The target is a NifU family protein from Hyphomicrobiales.

Target sequence: MSGLSFDIAASGTDDAPAPDARQVLEALDEVRRRIRAHAGDIEVVSISADREVTLAFTGTCVACPAQAMTVGAAVLPAVEKLAGVRTVSVQGMTVSPASVRRIRAMFG

Starting nanobody, numbered sequentially along the chain: QVQLVESGGGLVQPRGSLRLSCAASGFTFLIFFMSWYRQAPGKEREMVSTILLFLGITNYSDSVKGRFTISRDNAKNTVYLHMNSLKPEDTAVYYCNAYSEDADPWGQGTQVTVSS

The two are predicted to dock like this:
Amino acid sequence: MSGLSFDIAASGTDDAPAPDARQVLEALDEVRRRIRAHAGDIEVVSISADREVTLAFTGTCVACPAQAMTVGAAVLPAVEKLAGVRTVSVQGMTVSPASVRRIRAMFG
Amino acid sequence: QVQLVESGGGLVQPRGSLRLSCAASGFTFLIFFMSWYRQAPGKEREMVSTILLFLGITNYSDSVKGRFTISRDNAKNTVYLHMNSLKPEDTAVYYCNAYSEDADPWGQGTQVTVSS
């Protein structure tokens, strides 16, 4: 049941404080707007002191096979802009991390 | 069985236009994105354009931005590369590639020749 984890590009963020949930959701505002059009959403499950942000899909996105596209092309690029994020974990994904990484490389 | 079939290549004058097609069949899993690559003689294969199928996000190499457009026809499982303002430097074999959860096939290629 574990999620998939993705390292965020180093940008000198090791010393920055972790963001709070509001900052993460603001970074995802446009992504969430697109997902809500399909009766889905993303929530912040937790943010650790180790700068790991854990996200989960809700609604129709929970079983959506397009999760890799959303995470790789929209979610990860948006969160990468935040200071203080080392790792993003997404719960409940059924696609391989290789697919997400390949999409991230092609569009991110 | 998974297949990609390219078509639409040919000989064209400089500043001319051409439309390439790539029809996908046999996929049982969602195709995440489809891409056009090209390879000129003596050169490495390079990405030309790619499209993320459900979100509609596109990407282009710098050498073709503003001249080429990638698009998809959802009803036909087909992507197109509309090439405008063609230059002799665009001469290459153009390959279609698709990426899905369990397959990453290539087409056989279609030759585009822009006369000098």
């Amino acid at each position: 049941m574990s999620g998939l984890s993705f390292d965020i590009a180093a940008s000198g963020t090791d010393d920055a404080p972790a963001p709070d949930a509001r900052q993460v959701l603001e970074a995802l505002d446009e992504v969430r707007r697109r997902i809500r059009a399909h009766a889905g959403d993303i929530e912040v499950v937790s943010i650790s002191a180790d700068r790991e942000v854990t996200l989960a899909f809700t609604g129709t996105c929970v079983a959506c096979p397009a999760q890799a596209m959303t995470v790789g092309a929209a979610v990860l690029p948006a969160v990468e802009k935040l200071a203080g994020v080392r790792t993003v974990s997404v719960q409940g994904m059924t696609v391989s991390p290789a697919s997400v990484r390949r999409i991230r490389a092609m569009f991110g | 069985q998974v297949q990609l079939v390219e078509s639409g290549g040919g000989l064209v004058q400089p500043r001319g236009s051409l439309r390439l097609s790539c029809a996908a069949s046999g996929f049982t899993f969602l195709i995440f994105f489809m891409s056009w690559y090209r390879q000129a003689p003596g050169k490495e294969r390079e990405m030309v354009s790619t499209i993320l199928l459900f979100l509609g996000i596109t990407n282009y190499s710098d050498s073709v931005k503003g001249r080429f457009t990638i698009s998809r026809d959802n009803a036909k499982n087909t992507v197109y590369l509309h090439m405008n303002s063609l230059k002799p430097e665009d001469t290459a074999v153009y390959y279609c590639n698709a990426y899905s959860e369990d397959a990453d096939p290539w087409g056989q290629g279609t030759q585009v020749t822009v006369s000098s």

All structures and mutational effects described here are computed predictions, not measurements.

## Design 1

The binder receives F33→N/L52→G/L55→M/Y99→D. In the starting template, F33 (CDR1) lies against target R102, I103, M106 and F107, L52 and L55 (CDR2) share target M69, and Y99 (CDR3) covers target S99 and R102. Predicted affinity falls sharply, and no reliable binding pose emerges. Removing both rings and a leucine side chain probably strips away too much nonpolar surface.

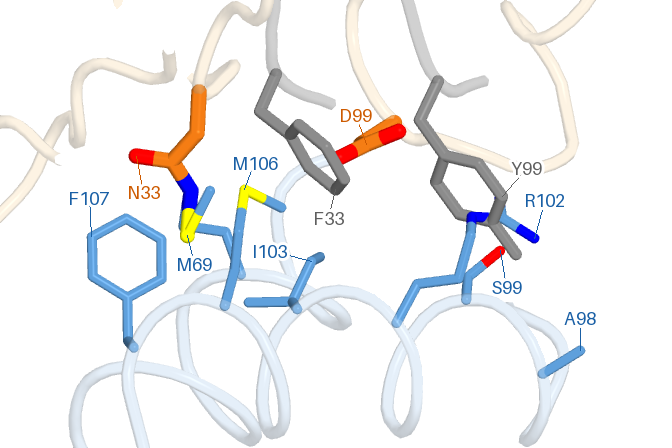
Y99→D and F33→N near target R102, I103, M106 and F107, with old side chains in gray, new ones in orange and target residues in blue. The close-ups each come from a single predicted structure, whose polar contacts are dashed; the text counts only contacts that most of the models share.

## Design 2

F32→L/F33→L/I57→V/N59→S shortens four side chains. F32 contacts target A68, M69, S99 and I103, while I57 meets target F107 and N59 hydrogen-bonds to the target's M106 backbone. This binder is likely far looser than the template and has no dependable pose. Leucine remains hydrophobic, so the loss may reflect side-chain size and shape.

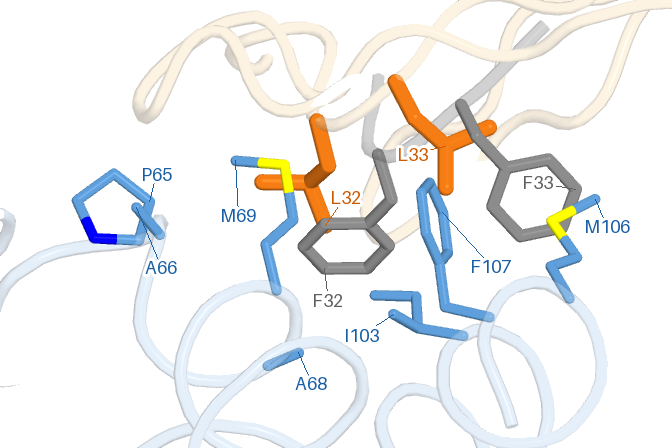
F32→L and F33→L near target A68, M69, I103 and F107.

## Design 3

F32→M/N97→Y changes the ring beside target M69 and a CDR3 residue that only grazes target R102. The binder is predicted to bind with about unchanged strength, and the template is retained. M32 preserves the ring's contacts, suggesting that a long, flexible side chain can stand in for it. Y97 rests against and hydrogen-bonds to target R102, and binder L52 reaches target I103, without evident net benefit.

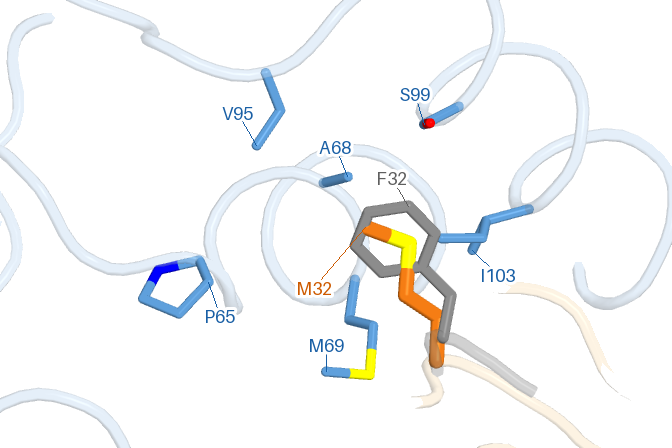
F32→M among target A68, M69, S99 and I103.

## Design 4

T50→Y/Y99→L alters a CDR2 threonine lying against target M106 and F107 and the tyrosine over target R102. According to the model, recognition is severely impaired, with no trustworthy pose. Tyrosine may overcrowd position 50, while leucine lacks the flat face that suits an arginine neighbor.

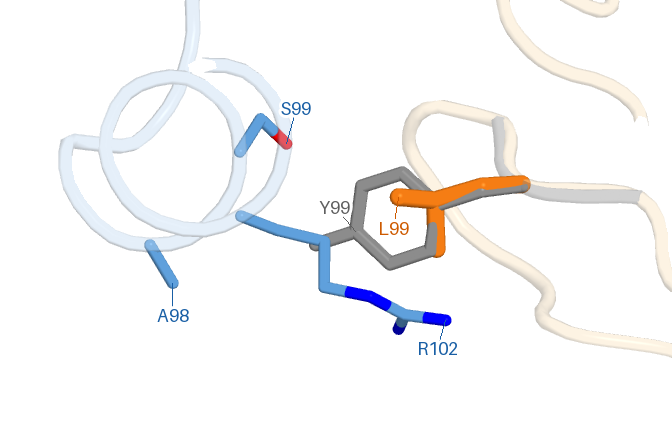
Y99→L, overlaid on the template's pose, near target A98, S99 and R102.

## Design 5

F32→L/Y99→W replaces the rings that flank target S99. Predicted affinity decreases relative to the template. W99 keeps the tyrosine's contacts and L52 gains target I103, but L32 retains only target M69. Leucine's shorter reach is a plausible cause, although tryptophan may contribute.

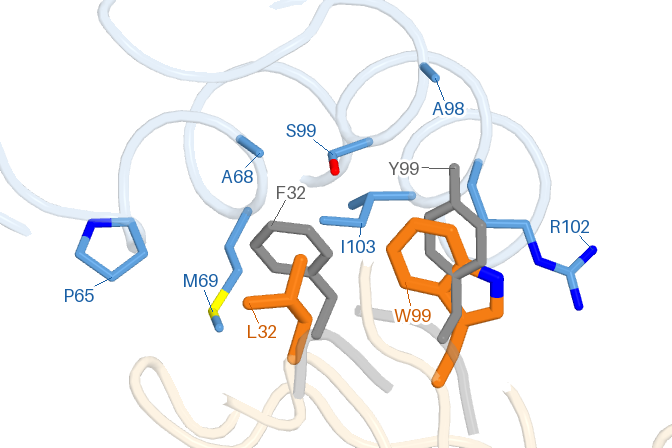
F32→L and Y99→W near target M69, S99, R102 and I103.

## Design 6

F32→R/L52→A/L55→K/D104→Y changes three residues around target M69, plus the CDR3 aspartate that forms a salt bridge with target R102. The binder is expected to be much looser, and the model cannot place it reliably. Positive charges probably suit the nonpolar methionine surface poorly, and the salt bridge is no longer possible.

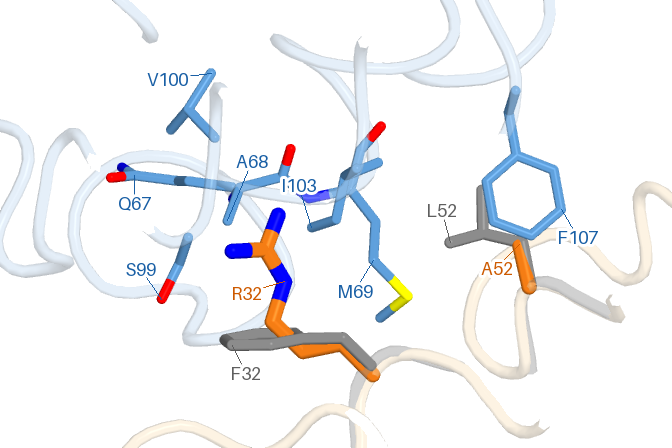
F32→R and L52→A, overlaid on the template's pose, near target M69, I103 and F107.

## Design 7

In L52→R/T58→L, the original leucine spans target M69 and F107, whereas the threonine merely brushes the latter. The binder is predicted to bind far less strongly and lacks a credible pose. Burying arginine's charge between hydrophobic side chains is the likelier problem, though neither mutation is tested alone.

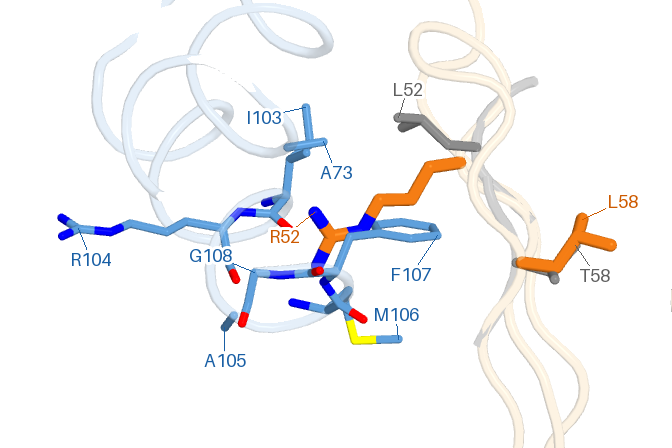
L52→R and T58→L, overlaid on the template's pose, near target I103, M106 and F107.

## Design 8

S35→R/L55→Y enlarges a CDR1 serine at the fringe of target M106 and the leucine on target M69. The mutations probably impair recognition greatly, leaving the pose unresolved. Crowding is possible, since S35 typically lies in the nanobody's sheet, where a long arginine could disturb neighboring interface residues.

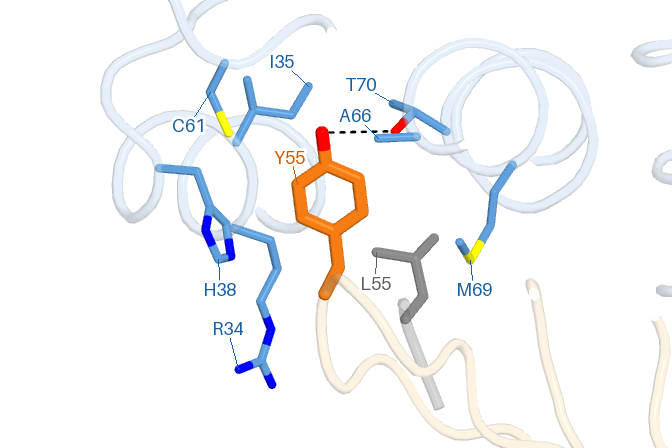
L55→Y near target R34, H38, M69 and T70.

## Design 9

L30→V/F33→H/L52→Y/E101→Q involves the central F33 and L52, a CDR1 leucine on target P65, and a CDR3 glutamate that hydrogen-bonds to target S99 and the S96 backbone. Computed affinity drops steeply, with no reliable pose. Histidine may be too polar for the patch around target F107, and tyrosine too bulky for position 52.

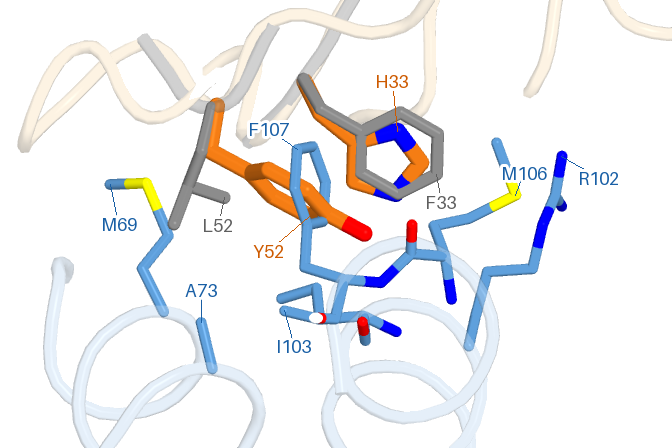
L52→Y and F33→H, overlaid on the template's pose, near target M69, I103, M106 and F107.

## Design 10

F32→N/L52→E/L53→F/Y99→T replaces two contacts with target M69, the ring over target R102, and L53, which has no persistent partner. The binder is likely much looser than the template, and its placement is uncertain. Polar groups at 32 and 52 would presumably shed water without finding compensating bonds.

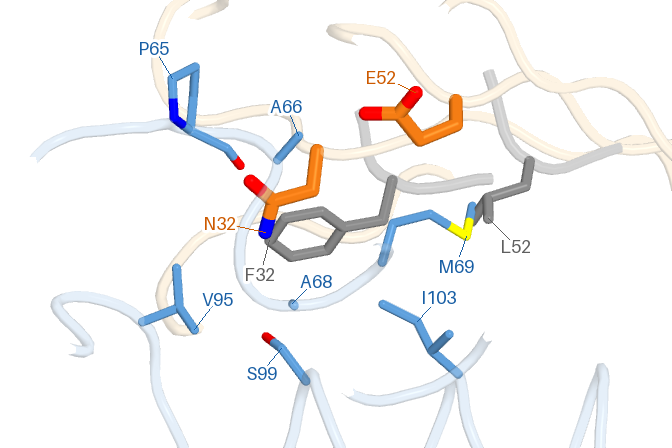
F32→N and L52→E near target A68, M69 and I103.

## Design 11

T50→S/L55→P modifies CDR2 where it meets target M106 and F107 (T50) and target M69 (L55). The binder is predicted to bind more strongly and becomes the template. S50 keeps both contacts, P55 has no lasting one, and binder N59 now rests on target F107. Losing a methyl group may permit a closer fit, or proline may favorably restrain the loop.

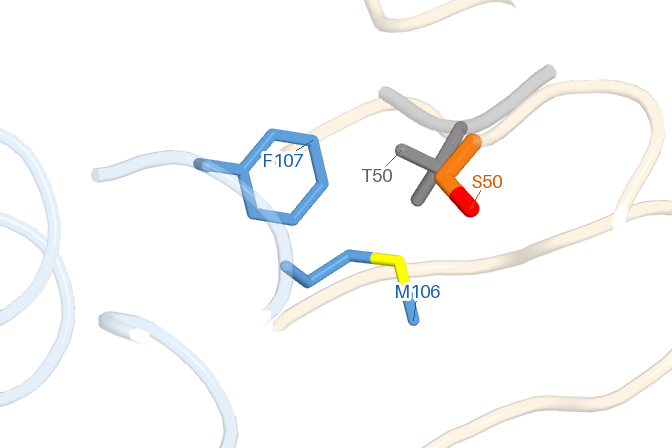
T50→S beside target M106 and F107.

## Design 12

F29→S/I51→L changes a CDR1 residue without a stable target contact and a CDR2 residue that skims target F107. In the model, recognition improves, and both mutations are carried forward. Neither position changes its contacts, though binder E101 now lies against target S96. The contacts hardly explain the gain, which may arise from loop positioning.

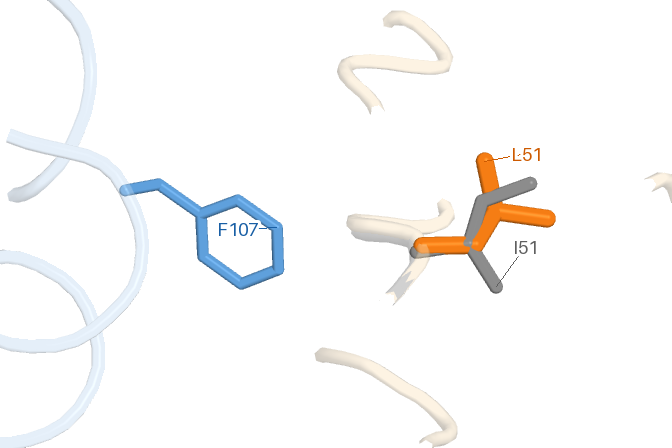
I51→L near target F107.

## Design 13

F32→Y/F54→Y/I57→F/Y99→F alters the rings at 32 and 54, both on target M69, the isoleucine on target F107, and the ring over target S99 and R102. Predicted affinity increases, making this the new template. Y32 and F99 preserve their predecessors' contacts, Y54 adds target R34, and F57 shifts to target A73. Binder D104 regains its salt bridge with target R102, while E101 no longer rests against target S96. Keeping the rings while extending CDR2's reach plausibly helps, but no single mutation can be credited.

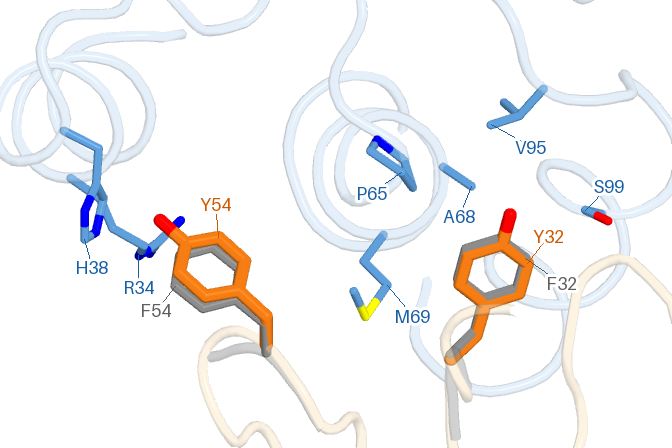
F32→Y and F54→Y near target R34, A68, M69 and S99.

## Design 14

Y32→D/F33→Q/S50→R/T58→D changes the CDR1 rings that share target I103, the serine against target M106 and F107, and the threonine at the edge of that patch. The binder is likely far looser than the template, with no convincing pose. Charged and polar groups are probably poor partners for this largely hydrophobic surface.

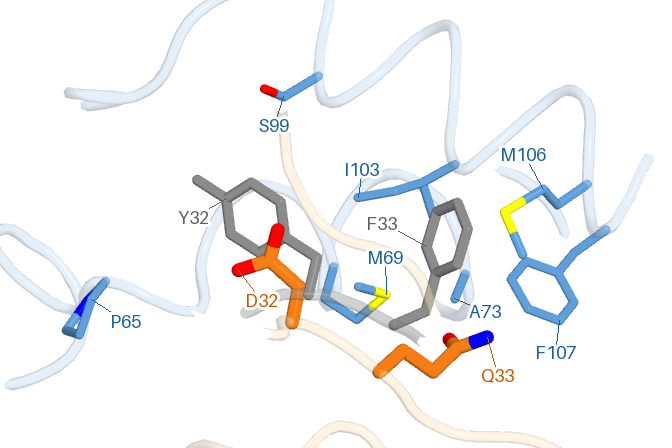
Y32→D and F33→Q near target M69, I103, M106 and F107.

## Design 15

In L30→V/S35→P/F99→Y/D104→R, the original L30 touches target P65 and M69, S35 grazes target M106, and F99 and D104 engage target R102. The binder is expected to bind much less strongly and cannot be placed reliably. Tyrosine served at 99 in earlier templates, so likelier causes are repulsion between the new arginine and target R102, or proline distorting the strand.

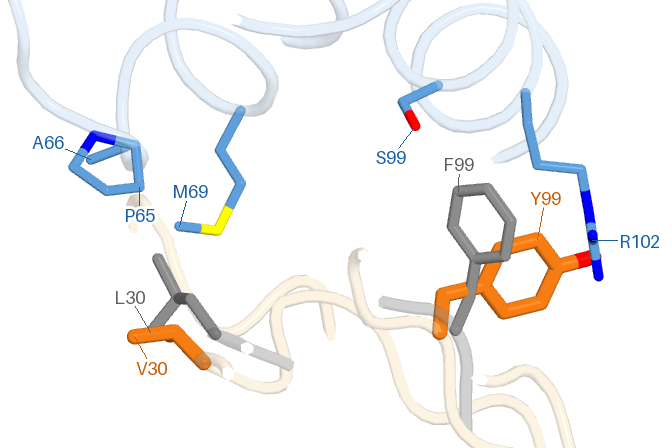
F99→Y and L30→V, overlaid on the template's pose, near target P65, M69, S99 and R102.

## Design 16

Y32→F/L51→R/P55→Y/E101→I replaces the ring on target M69, the leucine skimming target F107, the proline now against target R34, and the glutamate that touches target V95 and hydrogen-bonds to target S96 and S99. Per the model, recognition is greatly impaired. F32 and R51 keep their predecessors' contacts, Y55 meets target M69 and hydrogen-bonds to target T70, and binder L30 gains target A66. I101, however, touches only target P65. The lost glutamate hydrogen bonds probably matter, as may a charge at the usually inward-facing position 51.

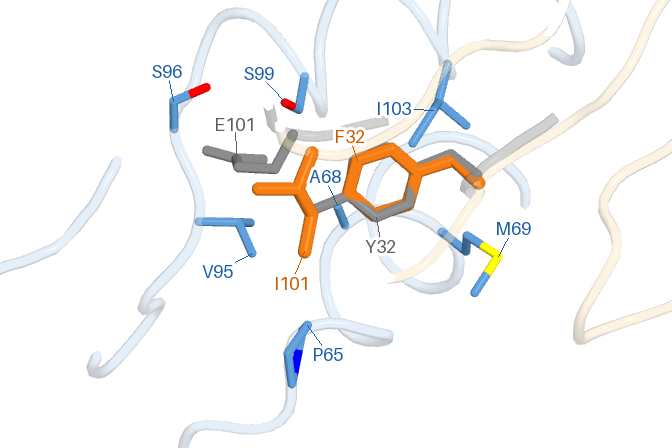
Y32→F and E101→I near target P65, M69, S96 and S99.

## What the target favors

Design 13 is the best overall, combining F29→S/F32→Y/T50→S/I51→L/F54→Y/L55→P/I57→F/Y99→F. It is predicted to bind far better than the starting nanobody, although its modeled interface is only moderately certain.

Final sequence: QVQLVESGGGLVQPRGSLRLSCAASGFTSLIYFMSWYRQAPGKEREMVSSLLLYPGFTNYSDSVKGRFTISRDNAKNTVYLHMNSLKPEDTAVYYCNAFSEDADPWGQGTQVTVSS

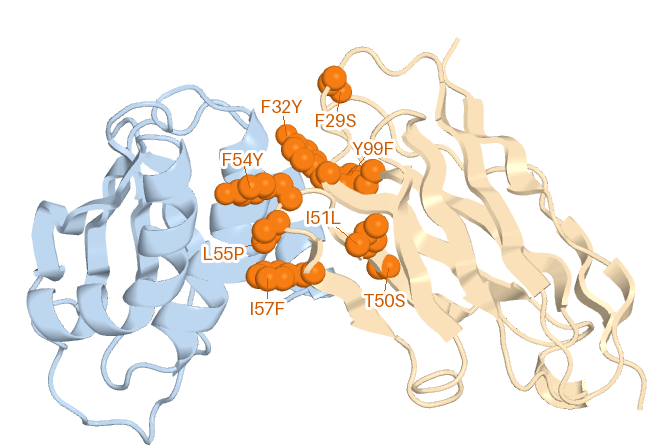
The final complex, with the target in pale blue, the binder in pale orange and side chains that differ from the start as orange spheres.

The predictions favor hydrophobic coverage of the helical surface formed by target M69, I103, M106 and F107. On the binder, this means an aromatic ring or possibly methionine at 32, phenylalanine at 33, leucine at 52 and a small residue at 50. Around that center, they favor L30 near target P65, Y54 and P55 near target R34, and F57 on target A73. The best design also pairs a ring at 99 and an aspartate at 104 with target R102, and retains hydrogen bonds from N59 to the target's M106 backbone and from E101 to target S96 and S99.

The predictions disfavor charged or small polar groups at 32, 33 and 52, bulk at 35 and 50, and removal of the CDR3 acids. Added contacts alone do not guarantee a predicted gain. Because every design combines mutations, these preferences remain inferences about individual positions.